# Fitting a helical minibinder to a mayfly lectin domain

A tryptophan sits on a loop of the target, offering a broad ring to pack against and an NH for hydrogen bonding. A second lies two residues along, with tyrosines and an arginine nearby. The target is a C-type lectin domain-containing protein from Baetidae, possibly just one domain of it, and the binder is a 91-residue miniprotein. All structures and binding effects here come from computation, not experiment.

Target sequence: MIFKISLLLSFIILQASANEKVNIGGKEYFISTDELTWTKAADACHAMQMKMYAIESDEENTAVFDYLNTNGYDSIYLWTGGKELNDTATTDGIWTWVDLDLTFGFTDWASTRPNPFARHFCVYLSTWSWSNYWLDGDCGAPNKYICETY

Starting binder: MSLPEKYYEIVKEELKKDDREEIIKKFKEIYEEIKKIAEEILKKEGKSDIEVERLGDLFEAYIVGLEKGPDLEKLKEEILKSYEELLESLK

Predicted starting complex, target first:
């Protein structure tokens, strides 16, 4: 009885880890099943010794979107580590990958974004299979989130 | 009646059309209406309305799909599915 319960528990734990932590292009990511505000999502990533996903290149952006679209993570919204630094609602605002203290270089905004007239200071992904891009959103909105290893 | 429920009937009727450009034009009109509503709420209340923001995001994605995306009939099916999922999530 005890040995059967131990084996089942080990199998369940392994399955959960495999479904939430993934390797894409040689880097490890975590894709949440829970929805959190941006700040709480950042805390959750940090508690796992990870950073929020920072999208530094077109190659990384494409590989991650392709994975999401083909592995059951399409048609959702995912918080990234992107945030407007000075909290202004202008197009001249400074966008950074917060965990890296790195100003945006590569971007993949939807064509109407960022929206300079909204209080949208945090960056999330749209993973629709025909509309993969970045959106600016209210940091207090609940979304799923994506972490990556440092 | 919520804003997503209001536009659902319009979306269903619009997707009966075969002219991709007519559908795009109508969805762009709706998107601009939603953006104006979102801006007015933000100005009056000092905070965003999450339901209105999600609806705007959805129409933004639909327009992109209609402009660049797959076969129209497949796209219509995906649009209706995603819209109905939104309506379900509001219950």
């Amino acid at each position: 009885m005890i040995f059967k319960i131990s084996l089942l528990l080990s199998f369940i734990i392994l399955q959960a880890s495999a479904n939430e932590k993934v390797n894409i292009g040689g880097k490890e990511y975590f894709i949440s099943t829970d929805e959190l505000t941006w700040t709480k999502a950042a805390d959750a990533c940090h508690a796992m010794q990870m950073k929020m996903y920072a999208i530094e290149s077109d190659e990384e952006n494409t590989a991650v979107f392709d994975y999401l679209n083909t592995n059951g993570y399409d048609s959702i919204y995912l918080w990234t580590g992107g945030k407007e630094l000075n909290d202004t609602a202008t197009t001249d605002g400074i966008w950074t990958w917060v965990d890296l203290d790195l100003t945006f270089g590569f971007t993949d905004w939807a064509s109407t974004r960022p929206n300079p007239f909204a209080r949208h200071f945090c960056v999330y992904l749209s993973t629709w299979s025909w509309s993969n891009y970045w959106l600016d959103g209210d940091c207090g909105a609940p979304n799923k989130y994506i972490c990556e290893t440092y | 009646m919520s804003l997503p429920e209001k536009y659902y009937e319009i979306v269903k009727e619009e997707l009966k059309k075969d002219d991709r450009e007519e559908i795009i034009k109508k969805f762009k009109e709706i998107y601009e209406e939603i953006k104006k509503i979102a801006e007015e709420i933000l100005k009056k209340e000092g905070k965003s309305d999450i339901e209105v923001e999600r609806l705007g995001d959805l129409f933004e994605a639909y327009i992109v799909g209609l402009e660049k995306g797959p076969d129209l009939e497949k796209l219509k099916e995906e649009i209706l599915k995603s819209y109905e999922e939104l309506l379900e999530s509001l219950k």

Binder helix 3 runs across the target's Y77, R113, Y124 and Y133, while helix 4 meets the target's tryptophans, W128 and W130. Every mutation is in the binder, and each mutant is built on and compared with the running best, initially the starting design.

## The histidine edge and the tryptophan loop

The first mutant combines Y31->F and E53->P. Y31, in helix 2, grazes target T112, and E53, in helix 3, hydrogen bonds to target H120. Predicted affinity decreases sharply, and no reliable binding pose emerges. Proline cannot make that hydrogen bond and tends to disrupt helices, so it is the likelier culprit, though the two changes are not separated.

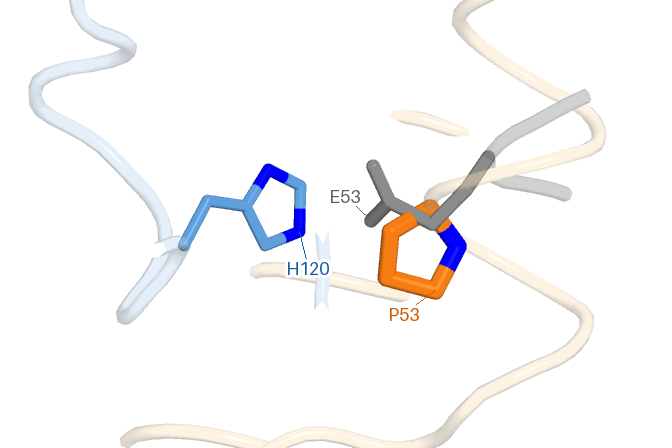
E53->P near target H120, with the old side chain gray, the new one orange and target residues blue. Each close-up shows one of several predicted models, with close polar atoms joined by dashes; the text counts only contacts that most of the models share.

L75->E changes a helix 4 leucine that packs against target W130. This is predicted to be strongly deleterious, and the model cannot place the binder with confidence. A carboxylate is costly to strip of water, which probably makes it a poor substitute for leucine against an aromatic ring.

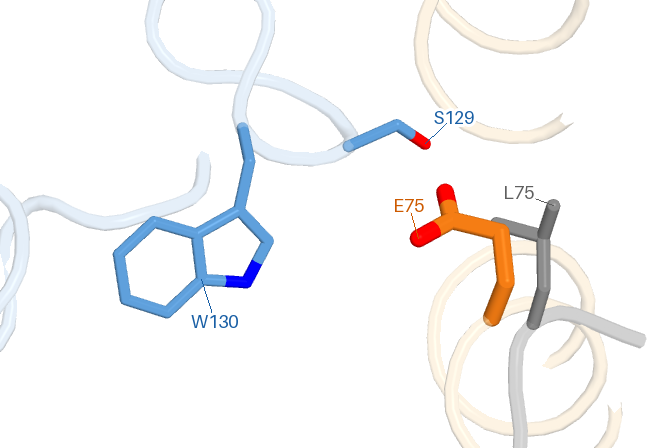
L75->E beside target S129 and W130.

## Along helix 3

L42->Q, R54->Q, A61->M and V64->E come together. L42 rests on target A118 and R119, while R54 lies against target Y77 and hydrogen bonds to N143 and the P142 backbone. A61 touches target W128 and makes backbone hydrogen bonds to S131 and Y133, the residues V64 packs on. The mutant is far inferior by the score, with no dependable pose. Making two hydrophobic contacts polar and shortening the arginine could each contribute.

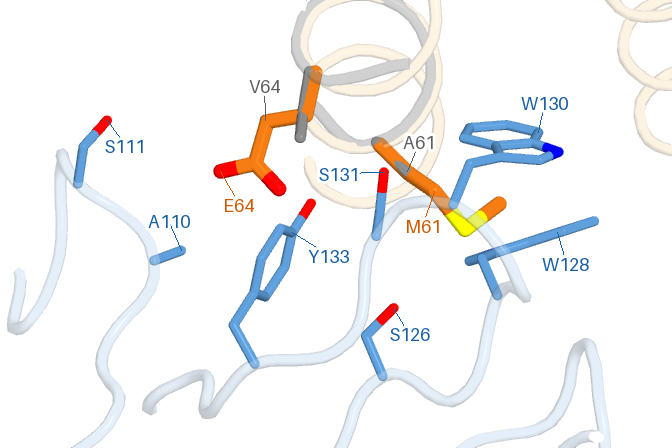
A61->M and V64->E, laid onto the earlier design's pose, near target W128, S131 and Y133.

Y62->S removes a helix 3 ring that has no consistent contact with the target. Predicted affinity decreases. The serine only brushes target W128. Binder E39 gains packing on target F117, but L42, I50 and D57 lose theirs on target R119, A141 and L135, respectively. The tyrosine may support the interface indirectly.

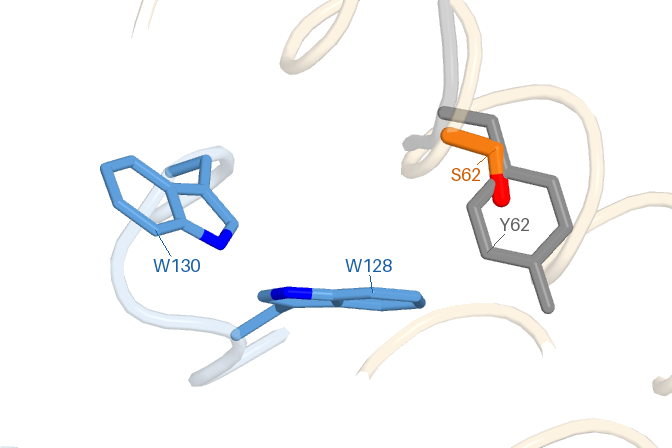
Y62->S with target W128 and W130.

Next come L42->W, E60->D, A61->Q and E78->S. Besides the L42 and A61 contacts, these involve E60's salt bridge to target R113 and hydrogen bond to T112, and E78's packing and hydrogen bond with target W130. The modelled interface deteriorates badly, leaving the binder's position uncertain. Aspartate and serine may be too short to reach the glutamates' partners, but no single mutation can be blamed.

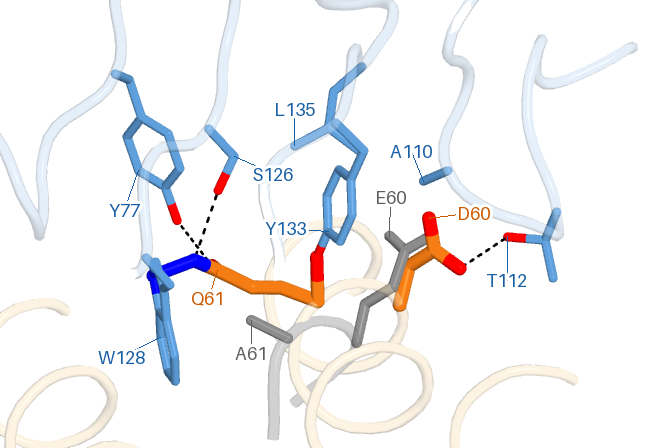
A61->Q and E60->D among target Y77, T112, W128 and Y133.

## The tyrosine patch and its arginine

D57->Y, Y62->F, L75->Y and E78->L make up the next mutant. D57 packs on target Y77 and L135, forms a salt bridge with R113 and hydrogen bonds to Y124. Y62 has no steady partner, and L75 and E78 both meet target W130. The set is predicted to destabilize the complex severely, and no convincing pose is found. One possibility is that a tyrosine is too bulky for the aspartate's place.

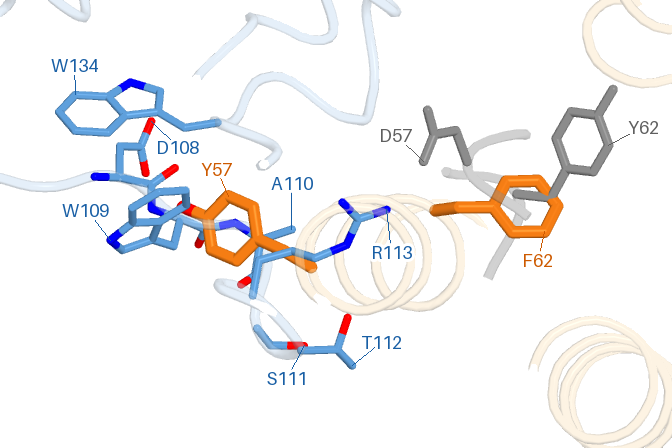
D57->Y and Y62->F, laid onto the earlier design's pose, near target S111, T112 and R113.

D57->N changes that same aspartate, alongside P70->V at a loop proline that packs on target W130. Predicted affinity increases greatly, and this becomes the running best. N57 hydrogen bonds to target R113 and Y124 and packs on Y77, while V70 keeps the W130 contact. Binder K68 gains a hydrogen bond to the W130 backbone, although A61 loses its packing and backbone bonds.

A neutral amide may be easier to bury among tyrosines than a charged group, and valine may let the loop settle differently. Either could account for the gain.

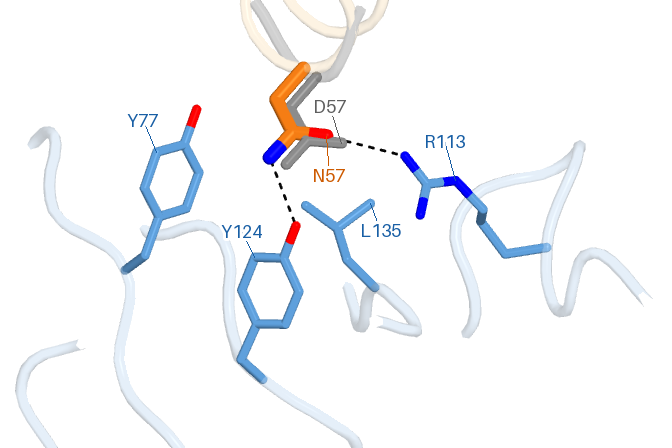
D57->N among target Y77, R113, Y124 and L135.

A61->W is paired with S82->L. A61 now only skims target W130, S131 and Y133, and S82, in helix 4, lies against target W128. The pair is predicted to be highly deleterious, with no trustworthy model of the complex. Both side chains grow, so crowding around the target's tryptophans is a plausible cause.

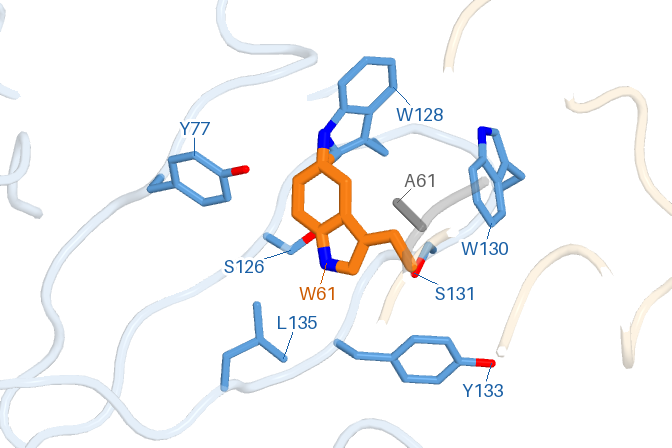
A61->W surrounded by target Y77, W128, W130 and Y133.

I50->V and R54->G trim the start of helix 3, where I50 packs on target A141 and R54 reaches target Y77, P142 and N143. Predicted affinity decreases steeply, and the binder has no well-defined placement. Glycine gives up the whole arginine side chain and favors helices poorly, so it probably matters more than the valine.

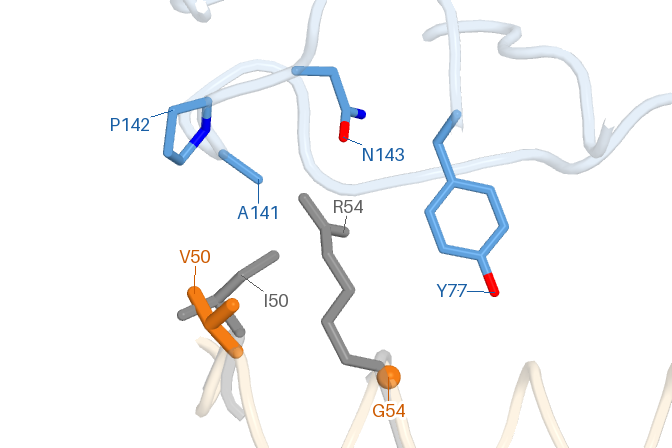
R54->G and I50->V facing target Y77, A141, P142 and N143.

## The space beside target W128

A61->R, on its own, replaces the alanine that sits loosely by target W130, S131 and Y133. The modelled interface improves, making this the running best. R61 hydrogen bonds to target S75 and S126, packs on S75, Y77 and W128, and restores the backbone bonds to S131 and Y133. Binder N57, Y62 and K74 also gain packing, while L42 loses target A118 and K68 and V70 lose target W130.

Arginine seems to suit this space because its slender chain can slip between rings and deliver a polar tip to the serines. Its positive charge may also interact favorably with the aromatic faces.

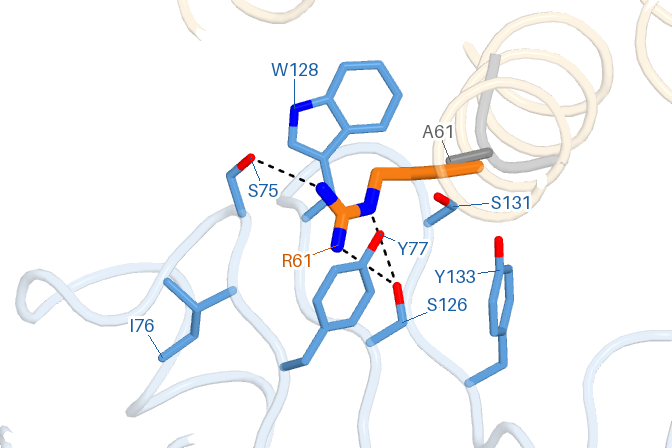
A61->R among target S75, Y77, S126 and W128.

E53->H and R61->Y alter that arginine and the glutamate that packs against and hydrogen bonds to target H120. By the score, the result is much inferior, and its pose is unresolved. A rigid ring at 61 may be unable to follow arginine's path, though the histidine could also be responsible.

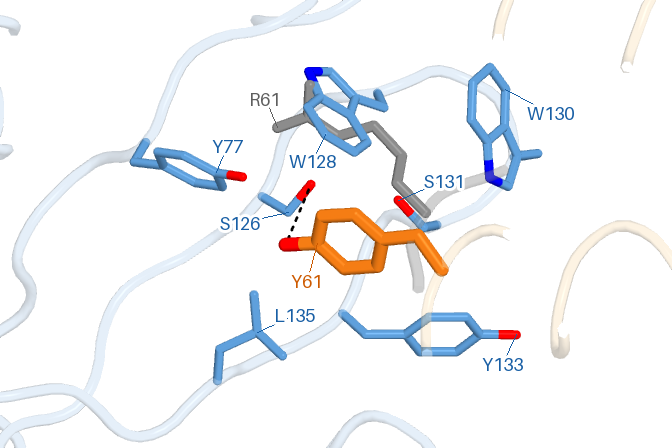
R61->Y near target Y77, S126, W128 and Y133.

The following mutant carries R61->K, Y62->S, K74->E and E78->K. R61 fills the space by target Y77 and W128, Y62 now packs on W128, binder K74 packs on W130, and E78 is in faint contact with both tryptophans. Together they are predicted to stabilize the complex, and all four enter the running best.

K61 hydrogen bonds to target Y77 and S126, keeping the backbone bonds and the packing on Y77 and W128. K78 forms a salt bridge with target D74 and lies along W128, S129 and W130. Binder E74 still packs on W130, and S62 hardly reaches W128. Binder S48 takes over from E53 in hydrogen bonding to target H120.

The new salt bridge is an appealing explanation, but it is not isolated. Y62->S was unfavorable alone in the starting design, so it may simply be tolerated here.

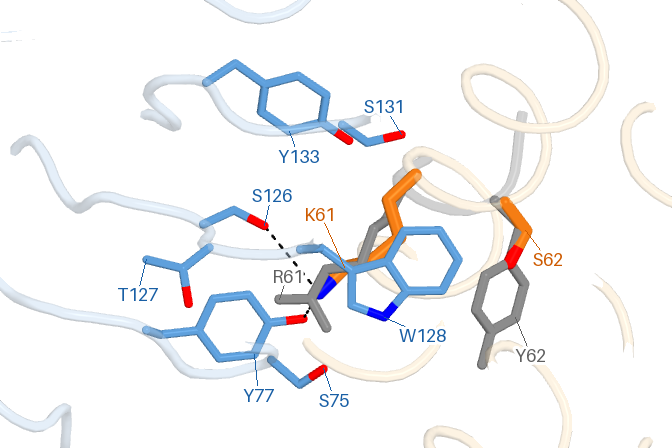
R61->K and Y62->S near target Y77, S126 and W128.

## The rim and the charged contacts

K47->Y changes a loop lysine that just grazes target D138. Predicted affinity decreases markedly. The tyrosine makes only glancing contact with target R119 and D138. Binder E60 gains a hydrogen bond to target T112, but R54 loses a salt bridge to target E35 and K78 loses packing on target S129. Removing a positive charge near an aspartate may matter, but the local contacts do not explain so large an effect.

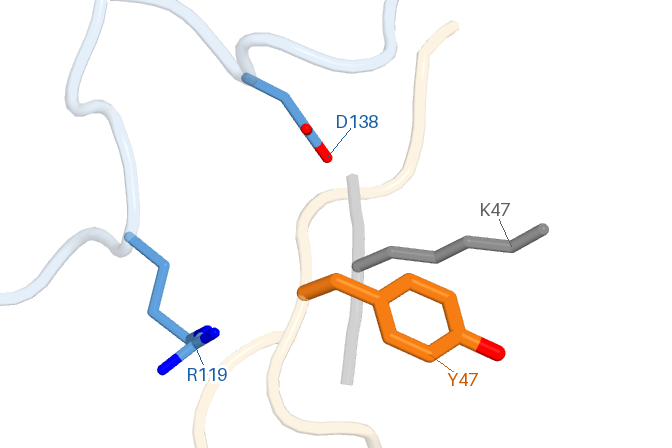
K47->Y next to target R119 and D138.

N57->D, K61->E, E74->K and K78->A rearrange the charges. N57 bonds to target R113 and Y124, K61 to target Y77 and S126, binder E74 rests on target W130, and K78 pairs with target D74. The combination is predicted to destabilize the complex substantially.

D57 regains its salt bridge to target R113, and E61 hydrogen bonds to target S126, S131 and Y133. However, binder residues 54, 57 and 61 all stop packing on target Y77. K74 has no lasting contact, and A78 loses the salt bridge and scarcely meets the tryptophans. The new polar bonds apparently cannot repay the lost packing and the cost of burying acids.

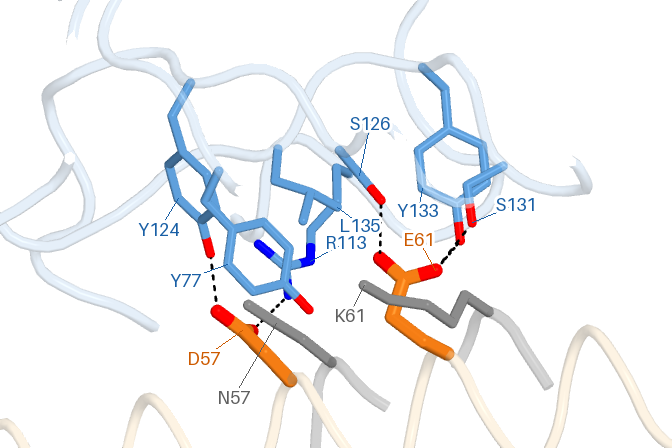
K61->E and N57->D among target Y77, R113, Y124 and S126.

Y7->L, E53->Y, V70->K and E88->K are spread across the binder. Y7 and E88 have no regular target partners, E53 lightly touches target H120, and V70 packs on target W130. The mutant is predicted to be very deleterious and yields no credible pose. Crowding at 53, lost hydrophobic packing at 70 or a disturbed fold could each be involved.

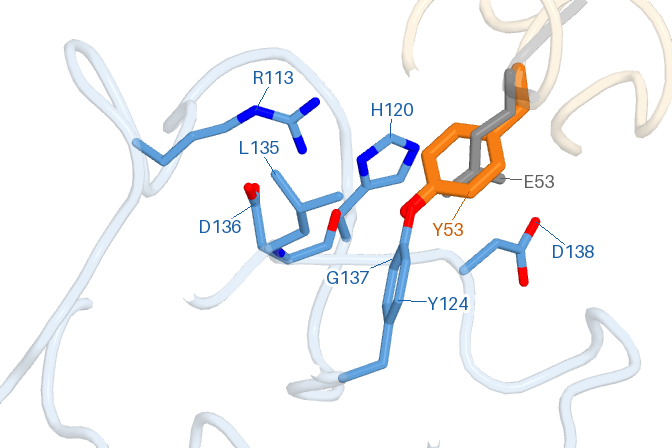
E53->Y, laid onto the earlier design's pose, near target R113, H120 and D138.

## What this target wants

The overall best design carries D57->N, A61->K (by way of arginine), Y62->S, P70->V, K74->E and E78->K. It is far superior to the start by the score, and its interface is modelled with confidence.

Final binder: MSLPEKYYEIVKEELKKDDREEIIKKFKEIYEEIKKIAEEILKKEGKSDIEVERLGNLFEKSIVGLEKGVDLEELKEKILKSYEELLESLK

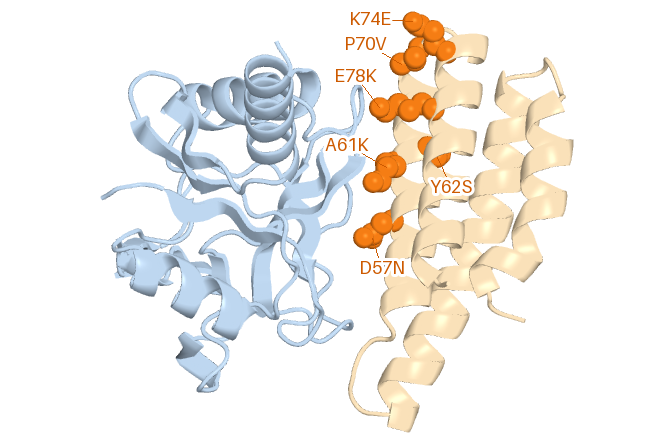
The final complex, with the target pale blue, the binder pale orange and side chains that differ from the start as orange spheres.

On helix 3, the predictions favor a long, flexible, positive side chain at 61, reaching between target Y77 and W128 to S126. They favor a small neutral amide at 57, though that gain is shared with valine at 70. R54 and E60 supply salt bridges to target E35 and R113, and L42 on helix 2 covers target A118 and R119.

Around the target's tryptophans, the predictions favor hydrophobic packing from V70, L75 and I79, with a lysine at 78 that also reaches target D74. An acid at binder position 75 and a tyrosine at 47 are each strongly disfavored on their own. Rings at 53, 57 or 61, an acid at 61, a shortened side chain at 54, and proline at 53 also look best avoided, although that evidence comes only from combined mutations.